# Single replacements in a minibinder against a Cryobacterium N-acetyltransferase

The target, a Cryobacterium N-acetyltransferase or possibly one domain of it: MAHEFAHEPDDRRYTLRVDGQLACIVDYAINGNIIALTRTYTQPPQRGHGYAAELVEFAVTDIEATTDYRIVSSCWYVSAWFERHPERTGLLAR

The starting minibinder, 93 residues long: VNNPDDYGVELRSPEEVLEFARDIAEALRETKSKDVFKVWQTAFHEALDYALDIFRDERLARRAENILRRALGSRRAEKVIAEFYEERRRRLQ

Predicted starting complex, target first:
Amino acid sequence: MAHEFAHEPDDRRYTLRVDGQLACIVDYAINGNIIALTRTYTQPPQRGHGYAAELVEFAVTDIEATTDYRIVSSCWYVSAWFERHPERTGLLAR
Amino acid sequence: VNNPDDYGVELRSPEEVLEFARDIAEALRETKSKDVFKVWQTAFHEALDYALDIFRDERLARRAENILRRALGSRRAEKVIAEFYEERRRRLQ
Repeated sequence: MAHEFAHEPDDRRYTLRVDGQLACIVDYAINGNIIALTRTYTQPPQRGHGYAAELVEFAVTDIEATTDYRIVSSCWYVSAWFERHPERTGLLAR
Repeated sequence: VNNPDDYGVELRSPEEVLEFARDIAEALRETKSKDVFKVWQTAFHEALDYALDIFRDERLARRAENILRRALGSRRAEKVIAEFYEERRRRLQ
């Protein structure tokens, strides 16, 4: 299955498409040197495959690689993801 | 085994339904892409399902619908709401 990750900066979101179908979205907001990951949603037919975790991994990696922003977790999914990935918590705002 | 990706939303109270409805209505208002709009529309429909099926509260559903009307205006909001009730009616048959 073709997983297509994208950063869509004009709309302040990251997306995952699976075989051309939009499966998962992570929205964000930027304020100063902080990027807040504000919404995570996987469409019901595409749940149960780990897509939200893949997309959060992609987003966090892209932010680390391309910015000096500090991350704020503003939704349950992203907070849970960081709890499962404590090695990445150095990227969080304090 | 709990997998965060097995959950779209978890709304534990009528207050959380309305908070989510406000957040998604704002996402719908800001979205320019048709396919992303349909994703957020599906999320809003889940809030209405929570109001009607989990909390069994028609007034809560109407409050969420009014939040959507304020965010999108009546024309767009009525289309989103009508599609919800049409799909819901078919599911319950």

The site centres on target strands carrying Leu22, Ile25, Arg39 and Tyr41. Binder helix 2 lays Val36, Val39, Trp40 and Ala43 across them, flanked by salt bridges from Asp35 to target Arg17 and from Glu46 to target Arg47. Helix 1 meets target Arg39 through Asp23 and Ala27, while the binder's N-terminal loop reaches target Gly48, Trp76 and Tyr77.

All structures are models, and the effects on binding are predicted from them rather than measured. Each trial makes one replacement in the reference, the best design so far.

## Trial 1: Trp40Lys

Trp40Lys is under evaluation, and the result is a far looser predicted binder than the reference. Binder Trp40 rests against target Ile25, Arg39 and Tyr41, whereas the lysine variant has no reliable placement. Losing the broad indole surface is a likely cause. Trp40 stays.

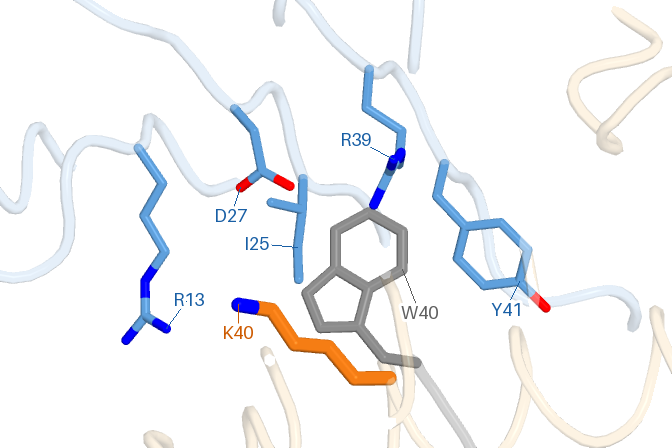
Trp40Lys, with the old side chain gray, the new one orange, and target residues including Ile25, Arg39 and Tyr41 blue. Here and below, any dashes link polar atoms that lie close in one sampled model; some don't hold up in repeat predictions, and the text doesn't count them.

## Trial 2: Asp35Ser

The Asp35Ser variant is dropped, with much worse predicted binding. Binder Asp35 pairs with target Arg17, and a short, neutral serine cannot supply that charge. No dependable complex emerges, so blaming the salt bridge is an inference.

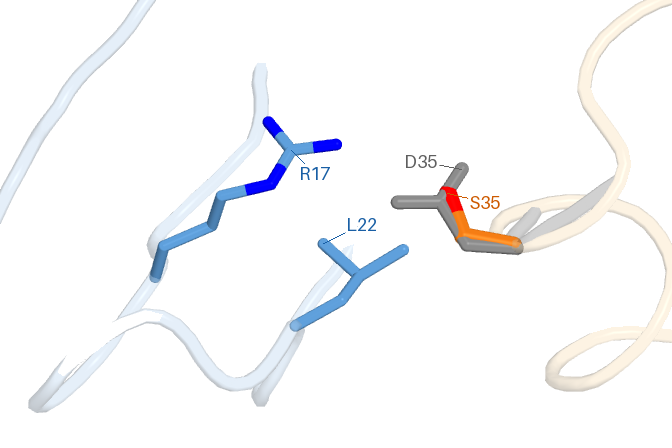
Asp35Ser laid onto the reference pose, beside target Arg17 and Leu22.

## Trial 3: Ala43Gly

The Ala43Gly variant loses a great deal of predicted affinity and is discarded. Binder Ala43 touches target Tyr41 and hydrogen bonds to it through the backbone. The variant's position is unresolved; glycine removes the methyl group and may also loosen helix 2.

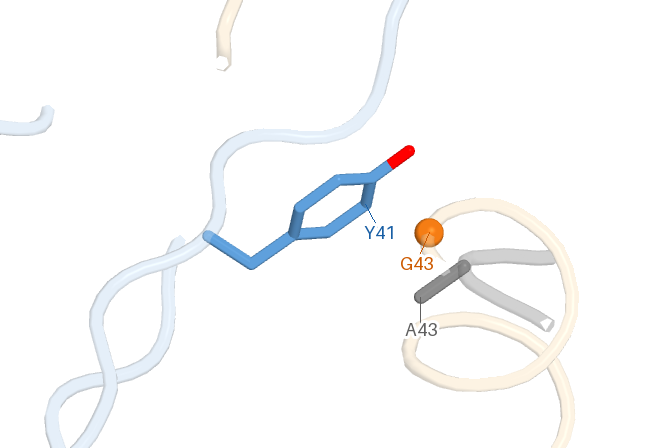
Ala43Gly next to target Tyr41.

## Trial 4: Val39Ile

Once Val39Ile is made, the modelled interaction is undermined, so valine stays. Either binder side chain contacts target Leu22, Ile25, Tyr41 and Gln43. Elsewhere, however, binder Val36 loses target Leu22 and binder Asp5 loses target Gly50, suggesting that the extra carbon shifts an already snug fit.

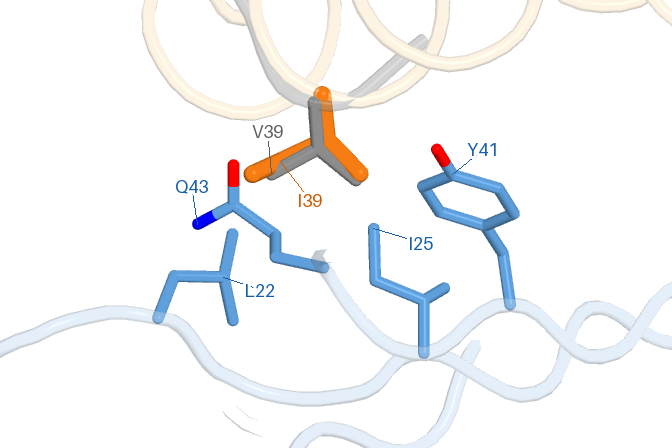
Val39Ile among target Leu22, Ile25, Tyr41 and Gln43.

## Trial 5: Trp40Thr

All told, the Trp40Thr variant is expected to bind far more weakly and is set aside. It finds no convincing bound arrangement. Threonine is probably too small to span target Ile25, Arg39 and Tyr41 as tryptophan does, and its branching suits a helix poorly.

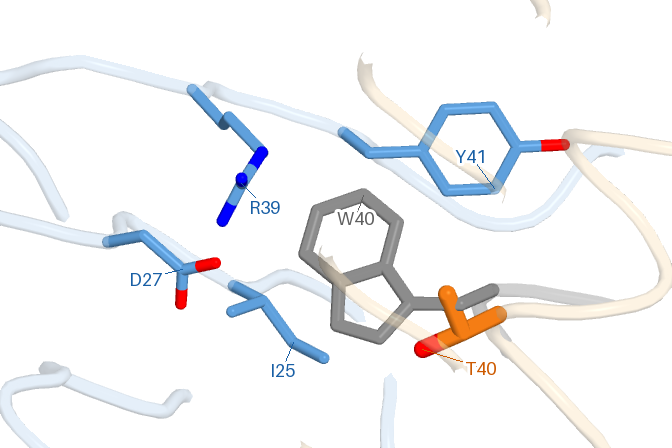
Trp40Thr laid onto the reference pose, with target Ile25, Asp27, Arg39 and Tyr41.

## Trial 6: Ala27Phe

The replacement here is Ala27Phe, and predicted binding is much looser than the reference's. Binder Ala27, on helix 1, lies against target Arg39. The variant cannot be placed with confidence, perhaps because a rigid, bulky ring does not fit there. Alanine remains.

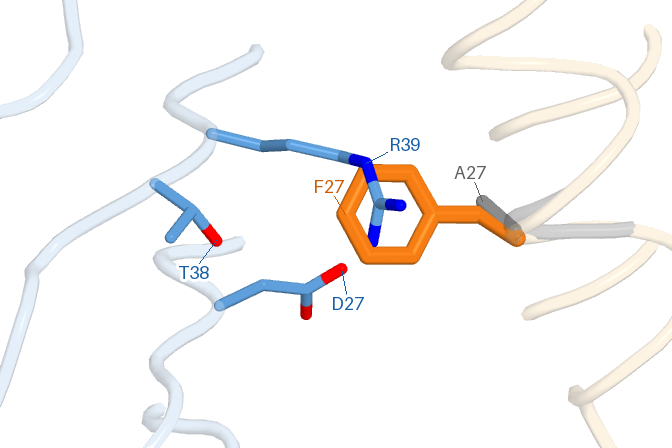
Ala27Phe superimposed on the reference pose, near target Asp27, Thr38 and Arg39.

## Trial 7: Asn3Tyr

The Asn3Tyr variant is a keeper, predicted to bind far better. Asn3, in the binder's N-terminal loop, has no persistent target contact. Tyrosine only grazes target Ala53, and binder Pro4 loses its contact with target Arg84. These contacts do not explain so large a gain. The reference now carries Tyr3.

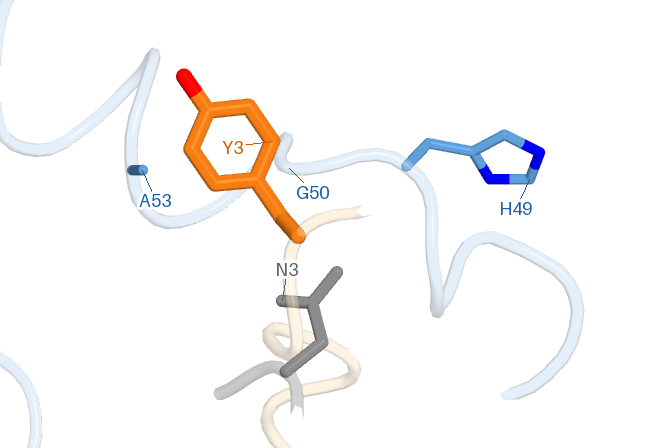
Asn3Tyr near target His49, Gly50 and Ala53, with the old binder laid onto the new pose.

## Trial 8: Pro4Gly

The Pro4Gly variant suffers a large loss of computed affinity and is not retained. Binder Pro4 has no stable target contact in this reference, yet the glycine variant lacks a reliable pose. Contacts offer no explanation, though added loop flexibility might matter in this particular design.

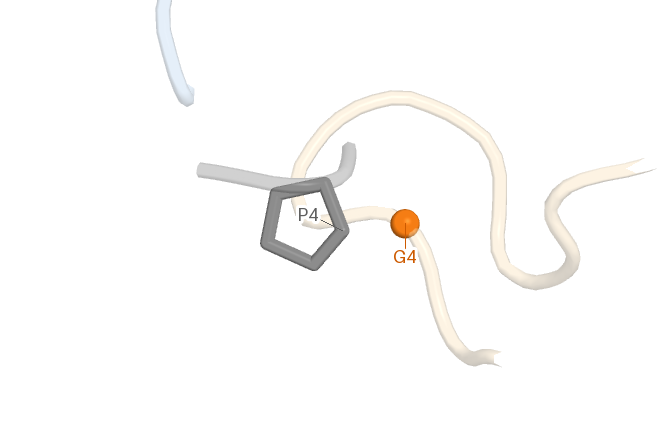
Pro4Gly, with no target residue close enough to be drawn.

## Trial 9: Ile24Arg

With Ile24Arg in place, the predicted interaction is severely weakened, and isoleucine stays. Binder Ile24, on helix 1, makes no lasting contact with the target, and the variant gives no trustworthy complex. Arginine might disturb the binder's own packing or bring positive charge too near target Arg39.

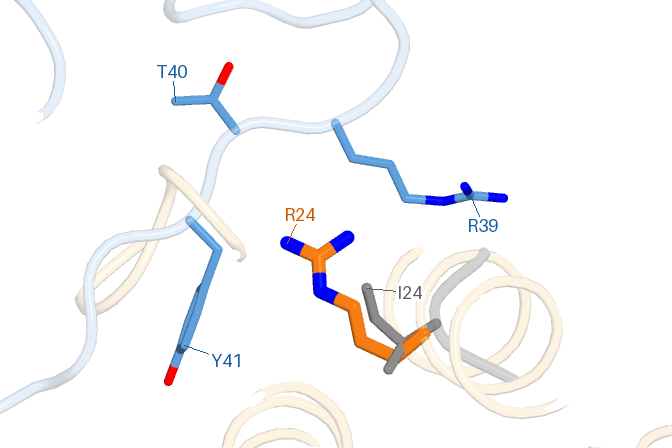
Ile24Arg laid onto the reference pose, near target Arg39, Thr40 and Tyr41.

## Trial 10: Ala43Met

Overall, the Ala43Met variant is predicted to bind much more weakly and is dropped. Binder Ala43 sits against target Tyr41, while methionine leaves the binding mode uncertain. Together with the glycine result, this suggests a space that fits about one methyl group.

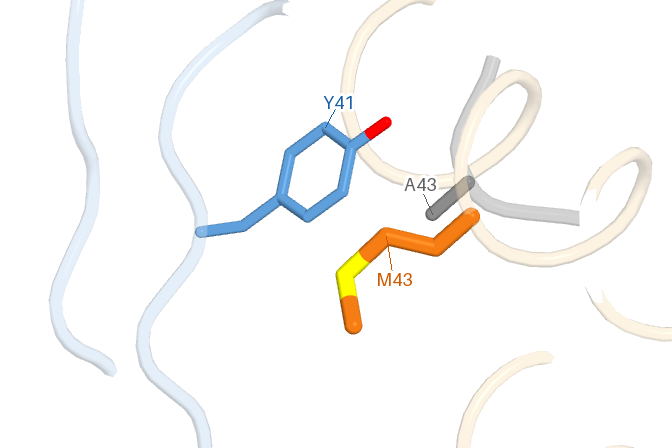
Ala43Met beside target Tyr41.

## Trial 11: Trp40Lys

Trp40Lys is evaluated again, now alongside Tyr3, and gives a far looser predicted binder than the reference. Tryptophan's packing against target Ile25, Asp27, Arg39 and Tyr41 gives way to a salt bridge with Asp27, which puts the lysine near the like charge of Arg39.

Binder Asp23 and Glu30 lose a backbone hydrogen bond and a salt bridge, respectively, to target Arg39, and binder Tyr7 loses its hydrogen bond to target Trp76. Binder Asp5 gains contact with target Gly48 and binder Ala43 regains its bond to target Tyr41, but these apparently cannot compensate. Trp40 stays.

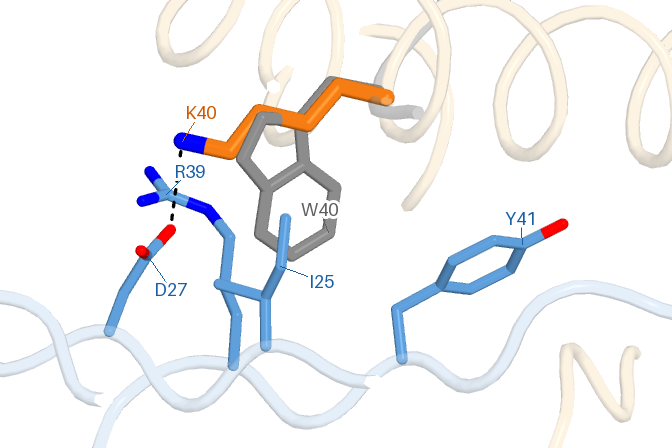
Trp40Lys among target Ile25, Asp27, Arg39 and Tyr41.

## Trial 12: Val36Glu

The Val36Glu variant is one to drop, with far worse modelled binding. Binder Val36 nestles against target Arg13, Leu22 and Ile25; the variant has no well-defined pose. Burying a carboxylate beside two hydrophobic residues probably costs more than the nearby arginine can repay.

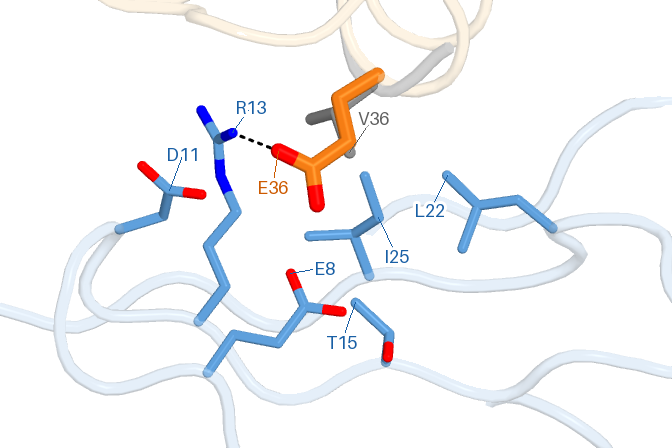
Val36Glu with surrounding target residues, including Arg13, Leu22 and Ile25.

## Trial 13: Asp35Phe

The Asp35Phe variant loses much of its predicted affinity and is rejected. Phenylalanine cannot form aspartate's salt bridge to target Arg17, and no credible complex is found. With small and large neutral residues both faring badly, the missing charge is the likely common cause.

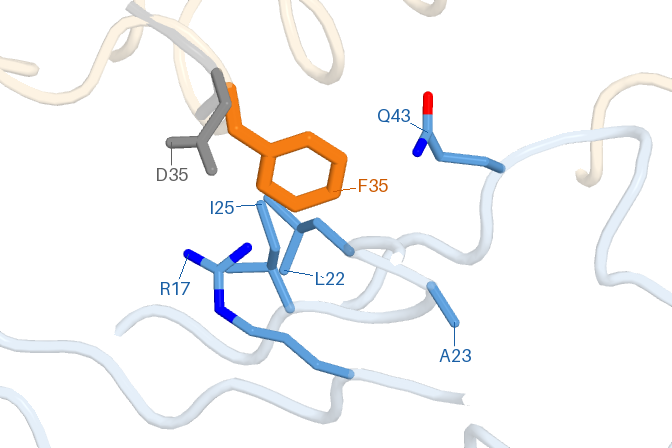
Asp35Phe superimposed on the reference pose, near target Arg17, Leu22 and Ile25.

## Trial 14: Tyr7Phe

Once Tyr7Phe is made, the computed interaction is greatly undermined, so tyrosine remains. At this binder loop position, both rings contact target Thr40, Tyr41, Trp76 and Tyr77. Phenylalanine loses the hydrogen bond to target Trp76 and gains a backbone one to target Arg47. The hydroxyl seems to matter, whether through that lost bond or through shaping the loop.

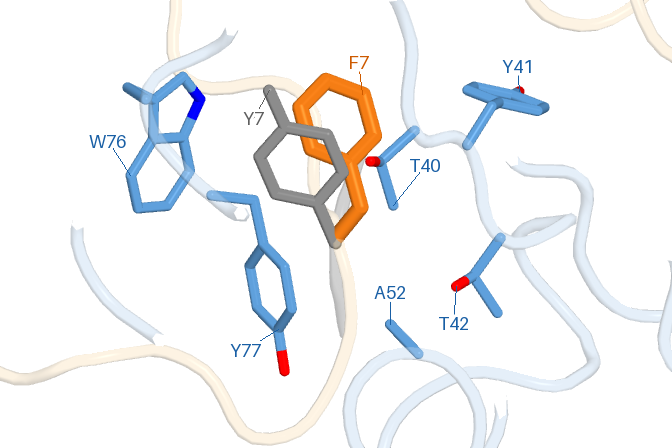
Tyr7Phe among target Thr40, Tyr41, Trp76 and Tyr77.

## Trial 15: Glu46Arg

All told, the Glu46Arg variant is expected to bind far more weakly and is discarded. Binder Glu46 hydrogen bonds to target Tyr41 and pairs with target Arg47. The variant cannot be positioned reliably, plausibly because reversing the charge turns attraction into repulsion.

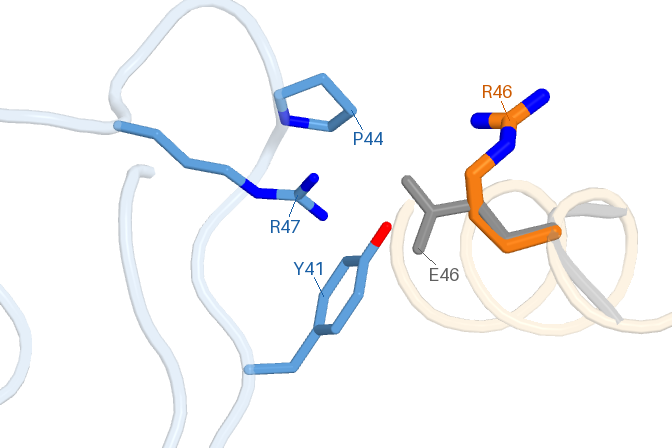
Glu46Arg laid onto the reference pose, with target Tyr41, Pro44 and Arg47.

## Trial 16: Asp35Glu

Asp35Glu is under evaluation, and the result is a tighter predicted binder than the reference. Glutamate keeps the salt bridge to target Arg17 and adds packing against target Leu22, so its extra methylene probably supplies useful reach.

Binder Ala43 also recovers its backbone hydrogen bond to target Tyr41. Binder Tyr7 loses both its packing and its hydrogen bond with target Trp76, suggesting that this bond alone does not explain Tyr7Phe. Glu35 joins Tyr3 in the reference.

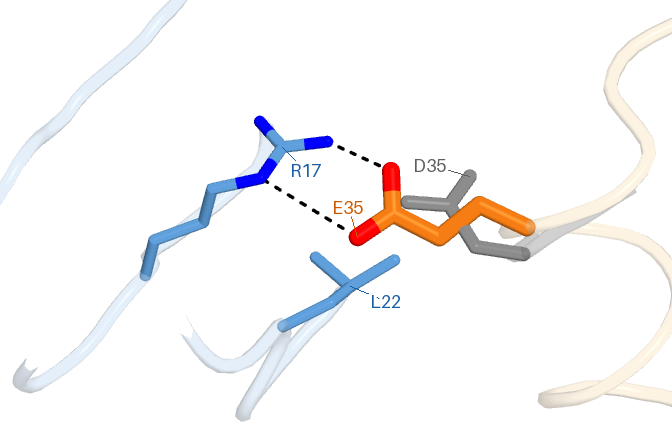
Asp35Glu beside target Arg17 and Leu22.

## Trial 17: Pro4Gly

The Pro4Gly variant, now with Glu35, shows no real gain or loss in predicted binding. Binder Pro4 touches target Trp76 in this reference, while glycine makes no consistent contact. The contacts do not explain why the same replacement is so costly in trial 8. The reference keeps proline.

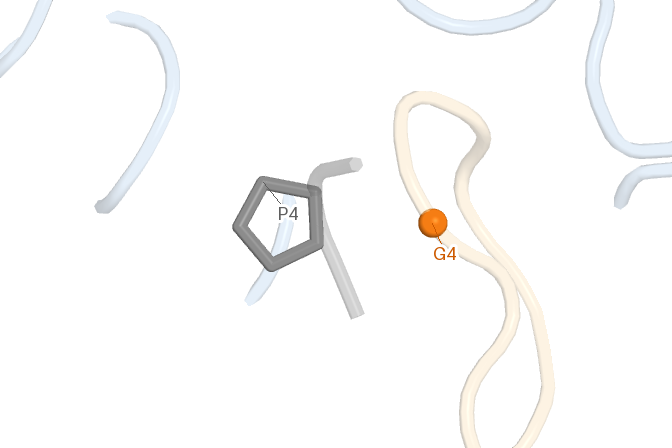
Pro4Gly with the old binder laid onto the new pose and no target residue near enough to draw.

## Trial 18: Trp40Lys

The Trp40Lys variant of the Glu35 reference loses predicted affinity and is not kept. Lysine forms a salt bridge with target Asp27 and still touches Tyr41, but gives up tryptophan's packing against target Ile25 and Arg39.

Binder Ile24 gains contact with target Tyr41, while binder Ala43 and Glu46 lose their hydrogen bonds to it, and binder Asp23 loses its backbone bond to target Arg39. Again, an ion pair seems a poor substitute for the indole.

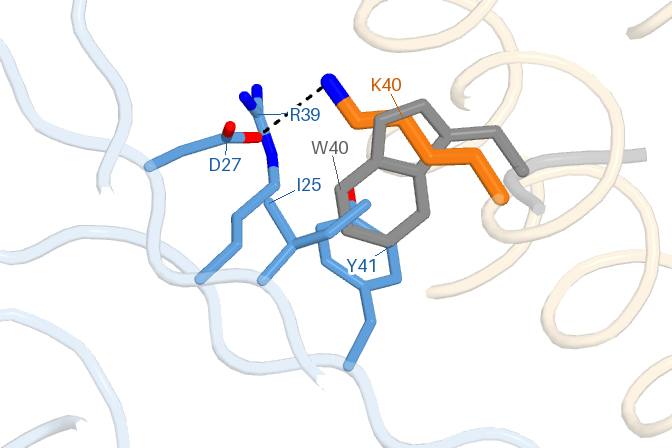
Trp40Lys with target Ile25, Asp27, Arg39 and Tyr41.

## Trial 19: Ala27Lys

Once Ala27Lys is made, the predicted interaction stays about as strong as in the reference, which keeps alanine. Lysine preserves the packing against target Arg39 and adds a salt bridge to target Asp27.

Binder Phe20 gains contact with target Arg39, and binder Asp6 gains a hydrogen bond to the backbone of target His49. Binder Asp23, however, loses its packing and backbone bond to target Arg39. The changes may cancel, and flexibility may let lysine fit where phenylalanine does not.

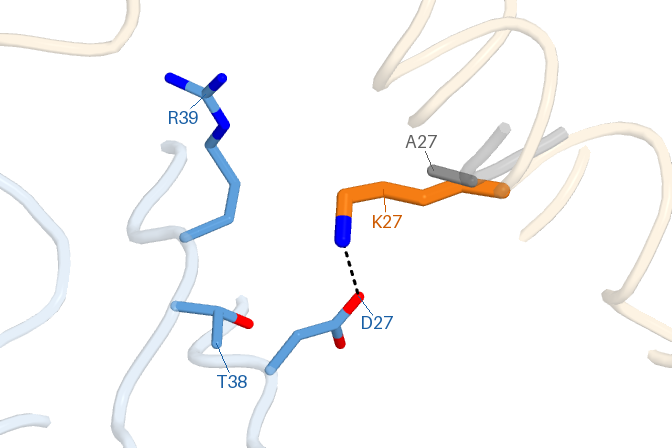
Ala27Lys near target Asp27, Thr38 and Arg39.

## The resulting design

The best design carries Asn3Tyr and Asp35Glu. It is predicted to bind far better than the start, and its interface is modelled with confidence.

Its sequence: VNYPDDYGVELRSPEEVLEFARDIAEALRETKSKEVFKVWQTAFHEALDYALDIFRDERLARRAENILRRALGSRRAEKVIAEFYEERRRRLQ

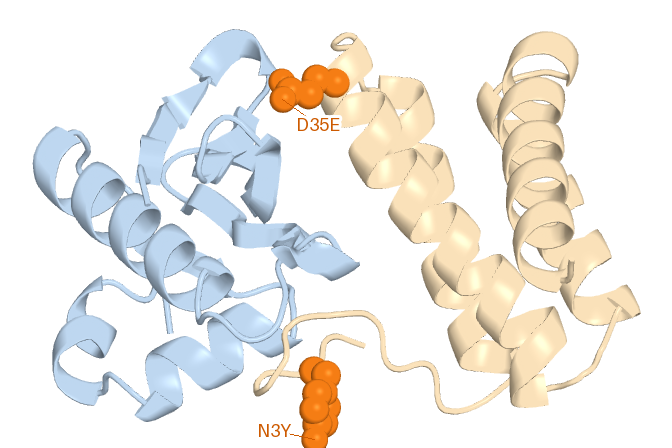
The whole final complex, with the target pale blue, the binder pale orange, and the changed side chains Tyr3 and Glu35 as orange spheres.

## What this target wants from a binder

The predictions favor a closely fitted hydrophobic face on binder helix 2, covering target Leu22, Ile25 and Tyr41. That means a broad aromatic Trp40, valines at 36 and 39, and a small Ala43. They disfavor lysine or threonine at 40, glutamate at 36, isoleucine at 39, and either glycine or methionine at 43.

Acidic side chains are favored at both ends of this face: binder Glu46 for target Arg47 and Tyr41, and glutamate over aspartate at binder position 35 for target Arg17 and Leu22. Neutralizing position 35 or reversing the charge at 46 carries a large predicted cost.

On helix 1, binder Asp23 and Ala27 hold target Arg39. The models tolerate lysine at binder position 27, but neither phenylalanine there nor arginine at 24. In the binder's N-terminal loop, they favor tyrosines at 3 and 7, for reasons the contacts leave unclear, and proline is the safer choice at 4, where the effect of glycine depends on the rest of the design.